Researcher: The target is a carboxymuconolactone decarboxylase family protein from Sphingomonadales: MTNISPLEFAEIGETLQKLFQPTVDRLGYFGDFFRYGSHAPDVLSAFMGLSVALKGAIPDDVNETVALTVCQAMDFPYERIQHERLSVKLGFDREWIAAMVGRPSAAETTPLQQAARALSIAIVEGRHDAARDAAEQVASLASPGLAVALLFQATRFMQVCAVGRTLGMQLALPSIFDSNAGQ

The starting minibinder has 90 residues: SEEEAKQALFDKLADFFALTIKNLADRDADKYSDFELEEKFGLIVMLFRELAEAIAEGDDERAEELLEQINMYVPEEELEELFEEAAAQM

Backbone model:
Amino acid sequence: MTNISPLEFAEIGETLQKLFQPTVDRLGYFGDFFRYGSHAPDVLSAFMGLSVALKGAIPDDVNETVALTVCQAMDFPYERIQHERLSVKLGFDREWIAAMVGRPSAAETTPLQQAARALSIAIVEGRHDAARDAAEQVASLASPGLAVALLFQATRFMQVCAVGRTLGMQLALPSIFDSNAGQ
Amino acid sequence: SEEEAKQALFDKLADFFALTIKNLADRDADKYSDFELEEKFGLIVMLFRELAEAIAEGDDERAEELLEQINMYVPEEELEELFEEAAAQM
């Protein structure tokens, strides 16, 4: 795709560069999703608003359940690895993370996490009756609000995966499970 | 000129908001993935640029609306603390 090149940080305007510089300095890079998304800044802005709202509406363990499950099922390492690493930072152990990405694991998970995982798998697979059953279980265990938020979040992670795969977005960070393979 | 004064105020506000954003990023680093930090701070950066513009133009109604939007992502008490911190750093 020669007509859709990723924008460079220098191309987003001096004021936005000044304001975003602290984030770029912390990360050490300007991410591919934003390099491409900056071609459509109003769309990118709306997408970011939805992402932040959903993060605030969903407990961390449930959010990581959905993120890891969807990104694994969609086979998109960019976002899966981001959430493996976040899960470690949030204090989830490796067995729990392994369970969420479909690796053999003895970890115990809560009924709410199990329902969120079932919802996520069903949505990715296009099994909407099963997804509805899992969403009803989430509503029973927590609230209708959380069930609706999880439907939006699961499909939002699918959106990230689909856009990222289509545009060939790259992240040169290893899976937490790859670092163990060399032992 | 009036345009030069507005530009100077806008630039000073942008410097102030860049410090505010840096201090918030320092607080948030352990709560978010790299991608989530980019999402949150990309949004906040765009809102702060608009806020600087609204203040420089004297558009108080728009400035208040933008602050309410920013407070959806940075609670008012935390934002006040960050503004005080940034002001002290200036």
């Amino acid at each position: 795709m020669t007509n859709i090149s990723p924008l460079e940080f220098a191309e987003i305007g001096e004021t936005l560069q000044k304001l975003f510089q602290p984030t770029v300095d912390r990360l050490g890079y300007f991410g591919d999703f934003f390099r491409y998304g900056s071609h459509a800044p109003d769309v990118l802005s709306a997408f970011m608003g939805l992402s932040v709202a959903l993060k605030g509406a969903i407990p961390d363990d449930v959010n990581e359940t959905v993120a890891l499950t969807v990104c694994q099922a969609m086979d998109f390492p960019y976002e899966r690895i981001q959430h493996e690493r976040l899960s470690v930072k949030l204090g989830f152990d490796r067995e729990w993370i392994a369970a969420m990405v479909g690796r053999p694991s003895a970890a115990e998970t809560t009924p709410l996490q199990q329902a969120a995982r079932a919802l996520s798998i069903a949505i990715v697979e296009g099994r909407h009756d099963a997804a509805r059953d899992a969403a009803e279980q989430v509503a029973s265990l927590a609230s209708p609000g959380l069930a609706v938020a999880l439907l939006f979040q699961a499909t939002r992670f699918m959106q990230v995966c689909a856009v990222g795969r289509t545009l060939g977005m790259q992240l040169a960070l290893p899976s937490i499970f790859d670092s163990n393979a060399g032992q | 000129s009036e345009e030069e004064a507005k530009q100077a105020l806008f630039d000073k506000l942008a410097d102030f908001f860049a410090l505010t954003i840096k201090n918030l990023a320092d607080r948030d680093a352990d709560k978010y993935s790299d991608f989530e930090l980019e999402e949150k701070f990309g949004l906040i950066v765009m809102l702060f640029r608009e806020l600087a513009e609204a203040i420089a133009e004297g558009d108080d109604e728009r400035a208040e609306e933008l602050l309410e939007q920013i407070n959806m992502y940075v609670p008012e008490e935390e934002l006040e603390e960050l503004f005080e911190e940034a002001a002290a750093q200036m």

Where do they meet?

Modeller: The binder's first helix lies along target Thr15 to Arg26. Its second helix meets a largely hydrophobic surface including target Leu19, Phe20, Phe34 and Met48, with polar contacts to target Gly31, Ser51 and Arg156. The connecting loop reaches target Lys55 and Lys89. All structures and changes in binding here are predictions, not measurements.

Researcher: What happens with phenylalanine 35 to valine and arginine 49 to isoleucine?

Modeller: Both are in the second helix. Binder Phe35 nestles among target Phe33, Phe34, Glu79, Gln82 and Val160, while binder Arg49 touches target Thr15 and Leu16. The design ranks far lower than the start and has no reliable bound structure. Valine may leave the ring's pocket underfilled, but neither substitution is isolated.

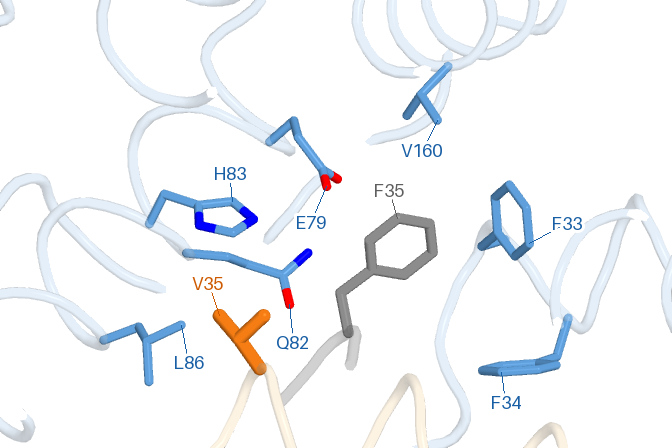
Phenylalanine 35 to valine, with the old side chain gray, the new one orange, and target residues including Phe33, Phe34 and Gln82 blue. Here and below, any dashes link polar atoms that lie close in one sampled model; the text follows the consensus of the predictions, so the two can differ.

Researcher: And glutamate 39 to histidine?

Modeller: Binder Glu39 touches target Phe34 and Met48, hydrogen-bonds to target Ser51 and forms a salt bridge with target Arg156. The substitution is expected to hurt. Histidine bonds to target Gln82 instead, and the binder shifts, probably because a mostly neutral ring cannot replace the carboxylate.

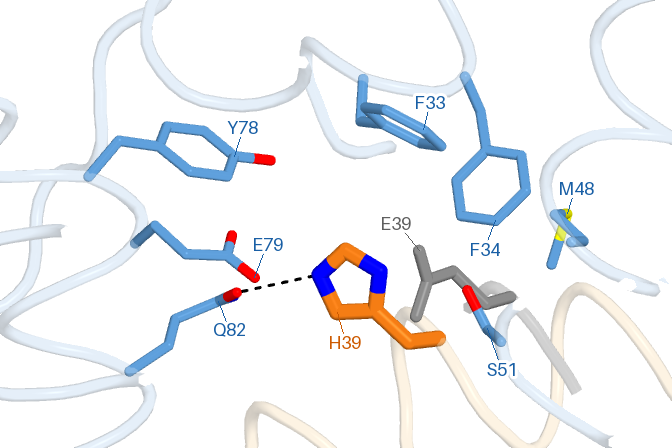
Glutamate 39 to histidine, near target Met48, Ser51 and Gln82.

Researcher: What about arginine 49 to alanine?

Modeller: This removes the long side chain lying against target Thr15 and Leu16. The design ranks higher and becomes the incumbent, on which further substitutions are built and judged. Alanine only grazes those residues and target Leu19, suggesting that a bulky, charged group suits this mostly nonpolar patch poorly.

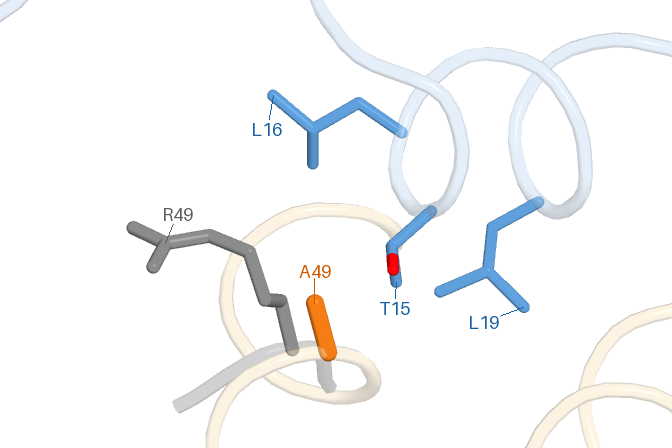
Arginine 49 to alanine, beside target Thr15, Leu16 and Leu19.

Researcher: How about serine 33 to threonine with glutamate 39 to valine?

Modeller: Binder Ser33, in the loop, touches target Gln82 and Leu86, and binder Glu39 holds target Ser51 and Arg156. This design is predicted to bind much more weakly. Threonine adds target His83, while valine meets target Phe33, Leu44 and Met48 but loses both polar links. That loss is a plausible cause, though threonine may contribute.

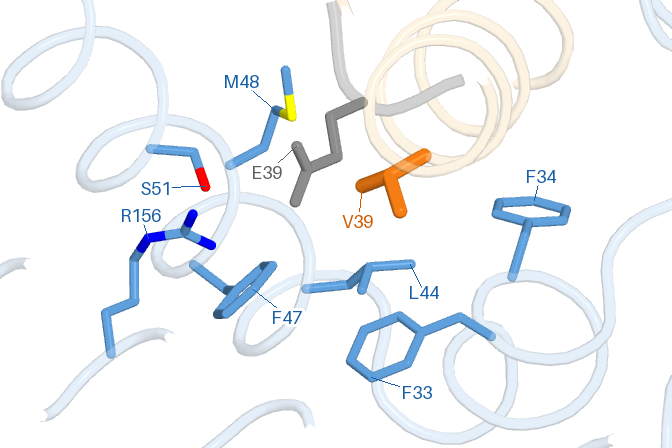
Glutamate 39 to valine, among target Phe33, Met48, Ser51 and Arg156.

Researcher: What does phenylalanine 41 to tryptophan do?

Modeller: Binder Phe41, in the second helix, rests on target Thr23. The design ranks far lower. Tryptophan additionally reaches target Arg26 and Leu27, but binder Asp34 no longer packs against target Tyr29, nor binder Glu38 against target Phe20. The larger ring may unseat its neighbours.

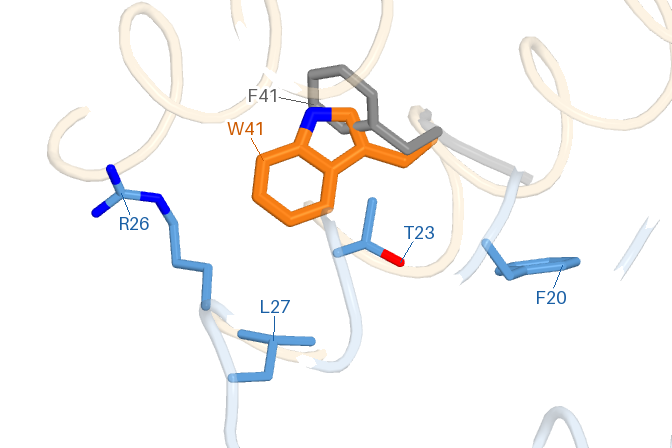
Phenylalanine 41 to tryptophan, by target Thr23, Arg26 and Leu27.

Researcher: And glutamate 38 to lysine?

Modeller: Binder Glu38 lies against target Phe20, Leu27 and Phe34 and hydrogen-bonds to the backbone of target Gly31. Reversing its charge is expected to hurt greatly. No trustworthy placement emerges, but lysine's charged amine cannot accept a hydrogen bond, which may explain the result.

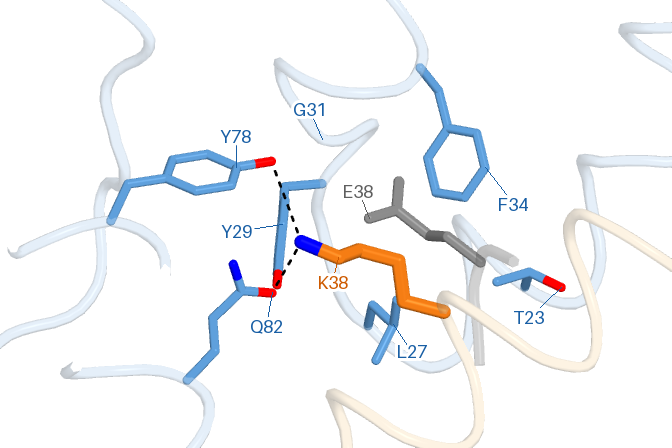
Glutamate 38 to lysine, with target Leu27, Gly31 and Phe34.

Researcher: What about valine 45 to leucine?

Modeller: Binder Val45, further along that helix, contacts target Leu16, Leu19 and Phe20. The design is predicted to bind far more weakly. Leucine keeps the same partners, but binder Phe41 loses target Thr23, so the extra bulk may prop the helix away.

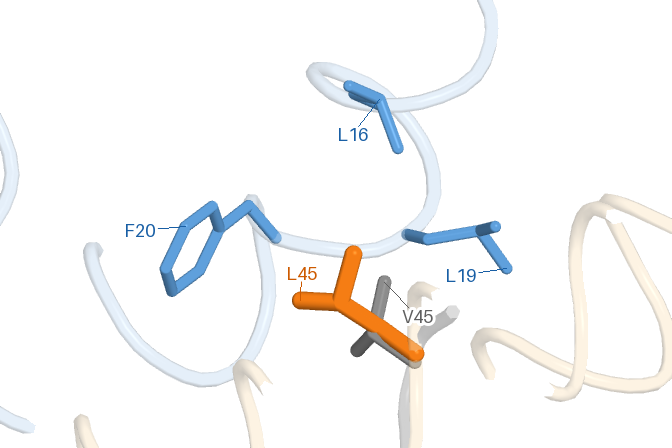
Valine 45 to leucine, facing target Leu16, Leu19 and Phe20.

Researcher: In the first helix, how does alanine 14 to tyrosine fare?

Modeller: Binder Ala14 scarcely reaches target Lys18 and Leu19. The design ranks lower. Tyrosine contacts target Thr15 and Lys18 and bonds to the former's backbone, but binder Phe10 loses that threonine, and binder Phe35 and Glu39 lose target Phe34. Accommodating the ring seems to cost more than it returns.

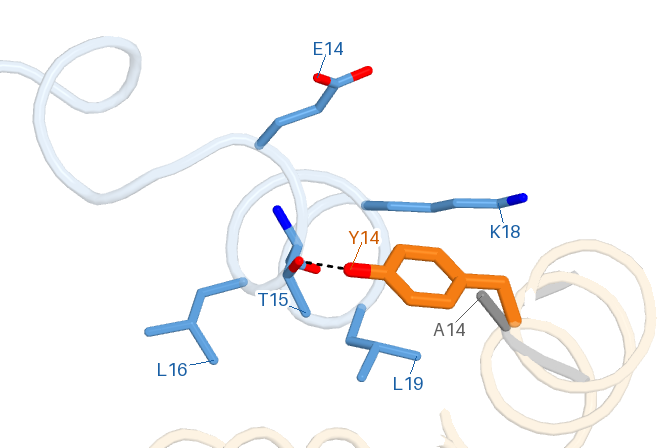
Alanine 14 to tyrosine, near target Thr15, Lys18 and Leu19.

Researcher: And phenylalanine 48 to arginine?

Modeller: Binder Phe48, in the second helix, just brushes target Leu19. The substitution is expected to hurt badly. Arginine makes equally little contact, so the local contacts offer no explanation. Binder Phe10, Ile21 and Ala29 lose packing against the target, hinting that the ring supports the binder's own fold.

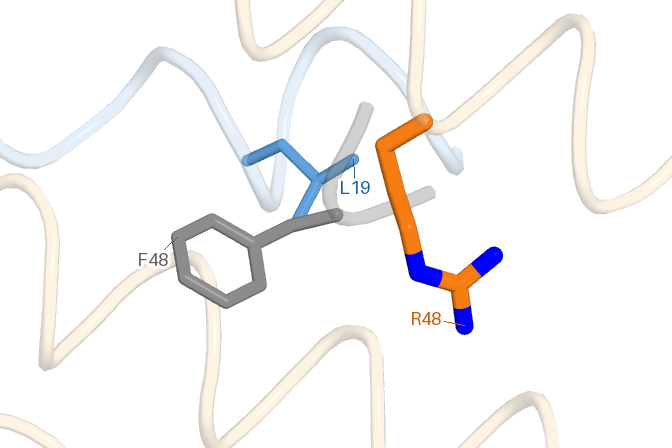
Phenylalanine 48 to arginine, beside target Leu19.

Researcher: What of glutamate 38 to phenylalanine with valine 45 to isoleucine?

Modeller: The glutamate bonds to target Gly31, and the valine meets target Leu16, Leu19 and Phe20. Together the substitutions rank far lower. The ring adds target Thr23, Val24 and Phe30 but forfeits the hydrogen bond, while isoleucine loses target Leu16. The missing bond or crowding at either position could be responsible.

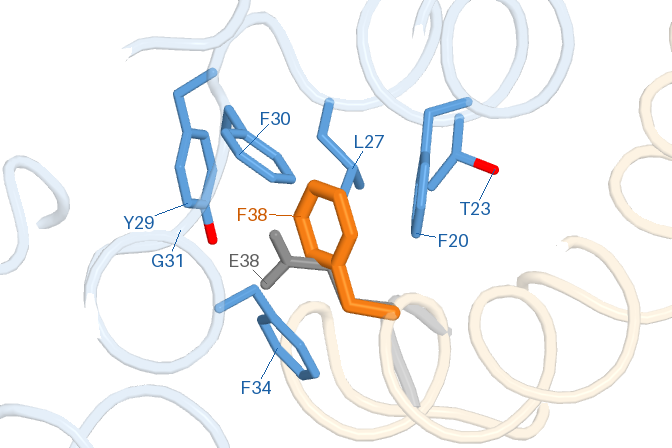
Glutamate 38 to phenylalanine, among target Phe20, Phe30, Gly31 and Phe34.

Researcher: How about isoleucine 21 to methionine with tyrosine 32 to isoleucine?

Modeller: Binder Ile21, in the first helix, touches target Leu19. Binder Tyr32, in the loop, lies against target Lys55 and makes a backbone hydrogen bond to target Lys89. The design is predicted to bind much more weakly. Methionine finds no stable partner, and isoleucine keeps only the backbone bond. Lost packing at either site may matter.

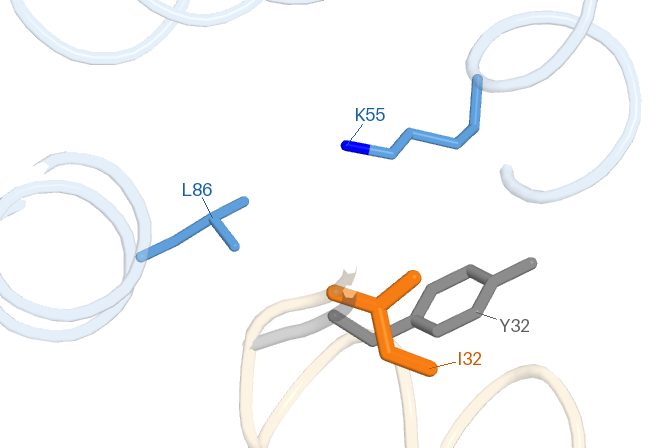
Tyrosine 32 to isoleucine, with target Lys55 and Leu86.

Researcher: And valine 45 to alanine?

Modeller: The valine still sits against target Leu16, Leu19 and Phe20. This design is predicted to bind more tightly and becomes the incumbent, retaining binder Ala49. The new alanine touches only target Leu19, while binder Ile21 gains target Pro22 and binder Met46 regains target Met48. Given the leucine result, space here appears limited, and a methyl group may let the helices settle.

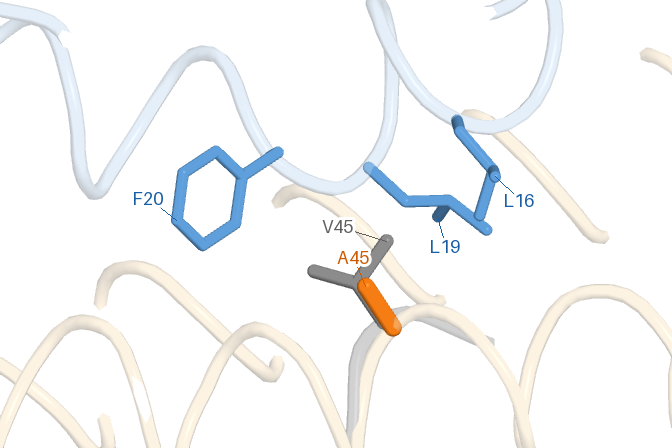
Valine 45 to alanine, facing target Leu16, Leu19 and Phe20.

Researcher: What happens with alanine 18 to glutamate and glutamate 38 to glutamine?

Modeller: Binder Ala18 touches target Lys18 and Leu19, and binder Glu38 bonds to target Gly31. The design ranks about level with the incumbent, which stays. The new glutamate forms a salt bridge with target Lys18, and glutamine preserves the old packing and hydrogen bond. Accepting that bond may matter more than charge, although the substitutions could offset each other.

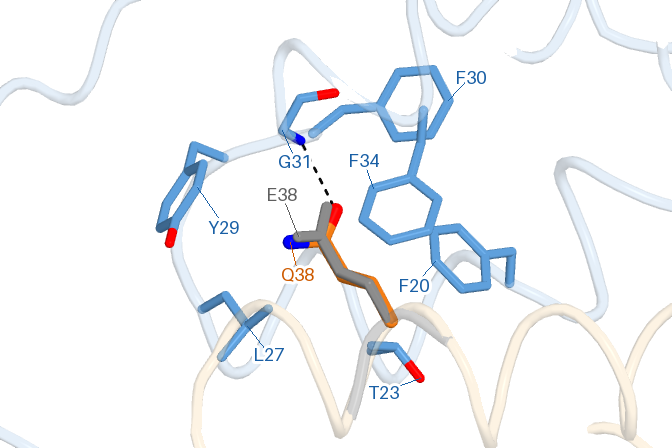
Glutamate 38 to glutamine, near target Phe20, Leu27, Gly31 and Phe34.

Researcher: And glutamate 39 to methionine with leucine 43 to isoleucine?

Modeller: The glutamate links target Ser51 and Arg156, and the leucine, a turn along, touches target Met48. The pair is expected to hurt. Isoleucine keeps that contact, and methionine fits among target Phe33, Phe34, Phe47, Met48 and Ser51. Broader packing apparently fails to replace the polar links, though isoleucine's share is unknown.

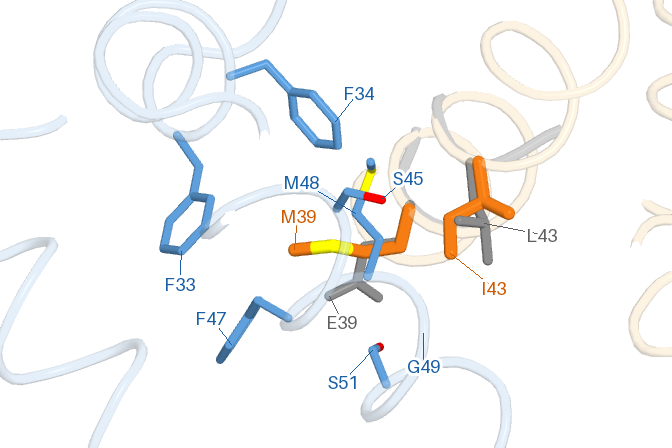
Glutamate 39 to methionine and leucine 43 to isoleucine, by target Phe34, Met48 and Ser51.

Researcher: What about alanine 25 to valine with phenylalanine 41 to serine?

Modeller: In the incumbent, binder Ala25 hardly reaches target Arg26, and binder Phe41 now only skims target Phe20 and Thr23. The design ranks higher, and both substitutions are kept. Valine rests against target Arg26, and serine hydrogen-bonds to target Thr23. Either may help by turning a marginal contact into a definite one.

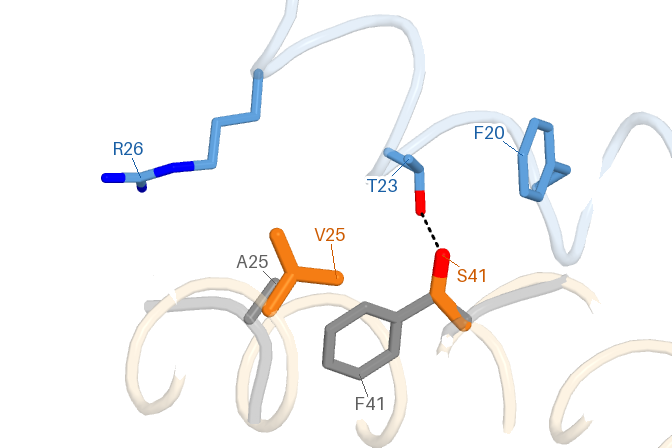
Phenylalanine 41 to serine and alanine 25 to valine, near target Phe20, Thr23 and Arg26.

Researcher: Which design is best overall?

Modeller: That one, carrying binder Val25, Ser41, Ala45 and Ala49. It ranks far higher than the start, with a confidently predicted interface: SEEEAKQALFDKLADFFALTIKNLVDRDADKYSDFELEEKSGLIAMLFAELAEAIAEGDDERAEELLEQINMYVPEEELEELFEEAAAQM

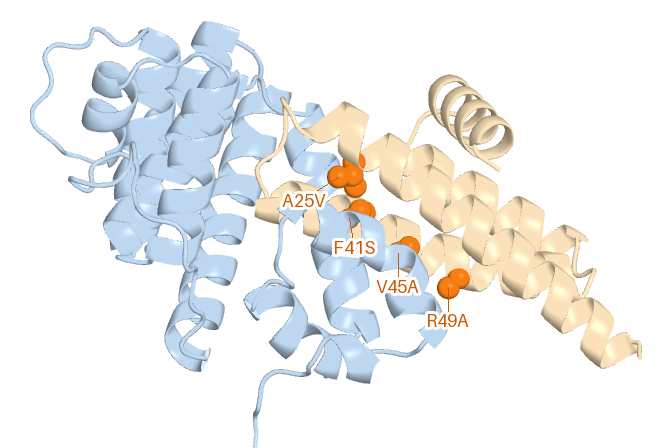
The final complex, with the target pale blue, the binder pale orange and side chains that differ from the start as orange spheres.

Researcher: So what does this target want from a binder?

Modeller: The predictions favor an interface centred on the binder's second helix: probably an aromatic ring at 35, a hydrogen-bond acceptor at 38 for target Gly31, and glutamate at 39 for target Ser51 and Arg156. They favor alanine at binder positions 45 and 49, facing the patch around target Leu19, and valine at 25 together with serine at 41. Binder Phe48 appears worth keeping, as do binder Ile21 and Tyr32, judged as a pair.

They disfavor added bulk at binder positions 14, 41 and 45, positive charge at 38 or 48, and trading the polar links at 38 and 39 for hydrophobic contact. Here, a side chain that touches more of the target often belongs to a design predicted to bind more weakly.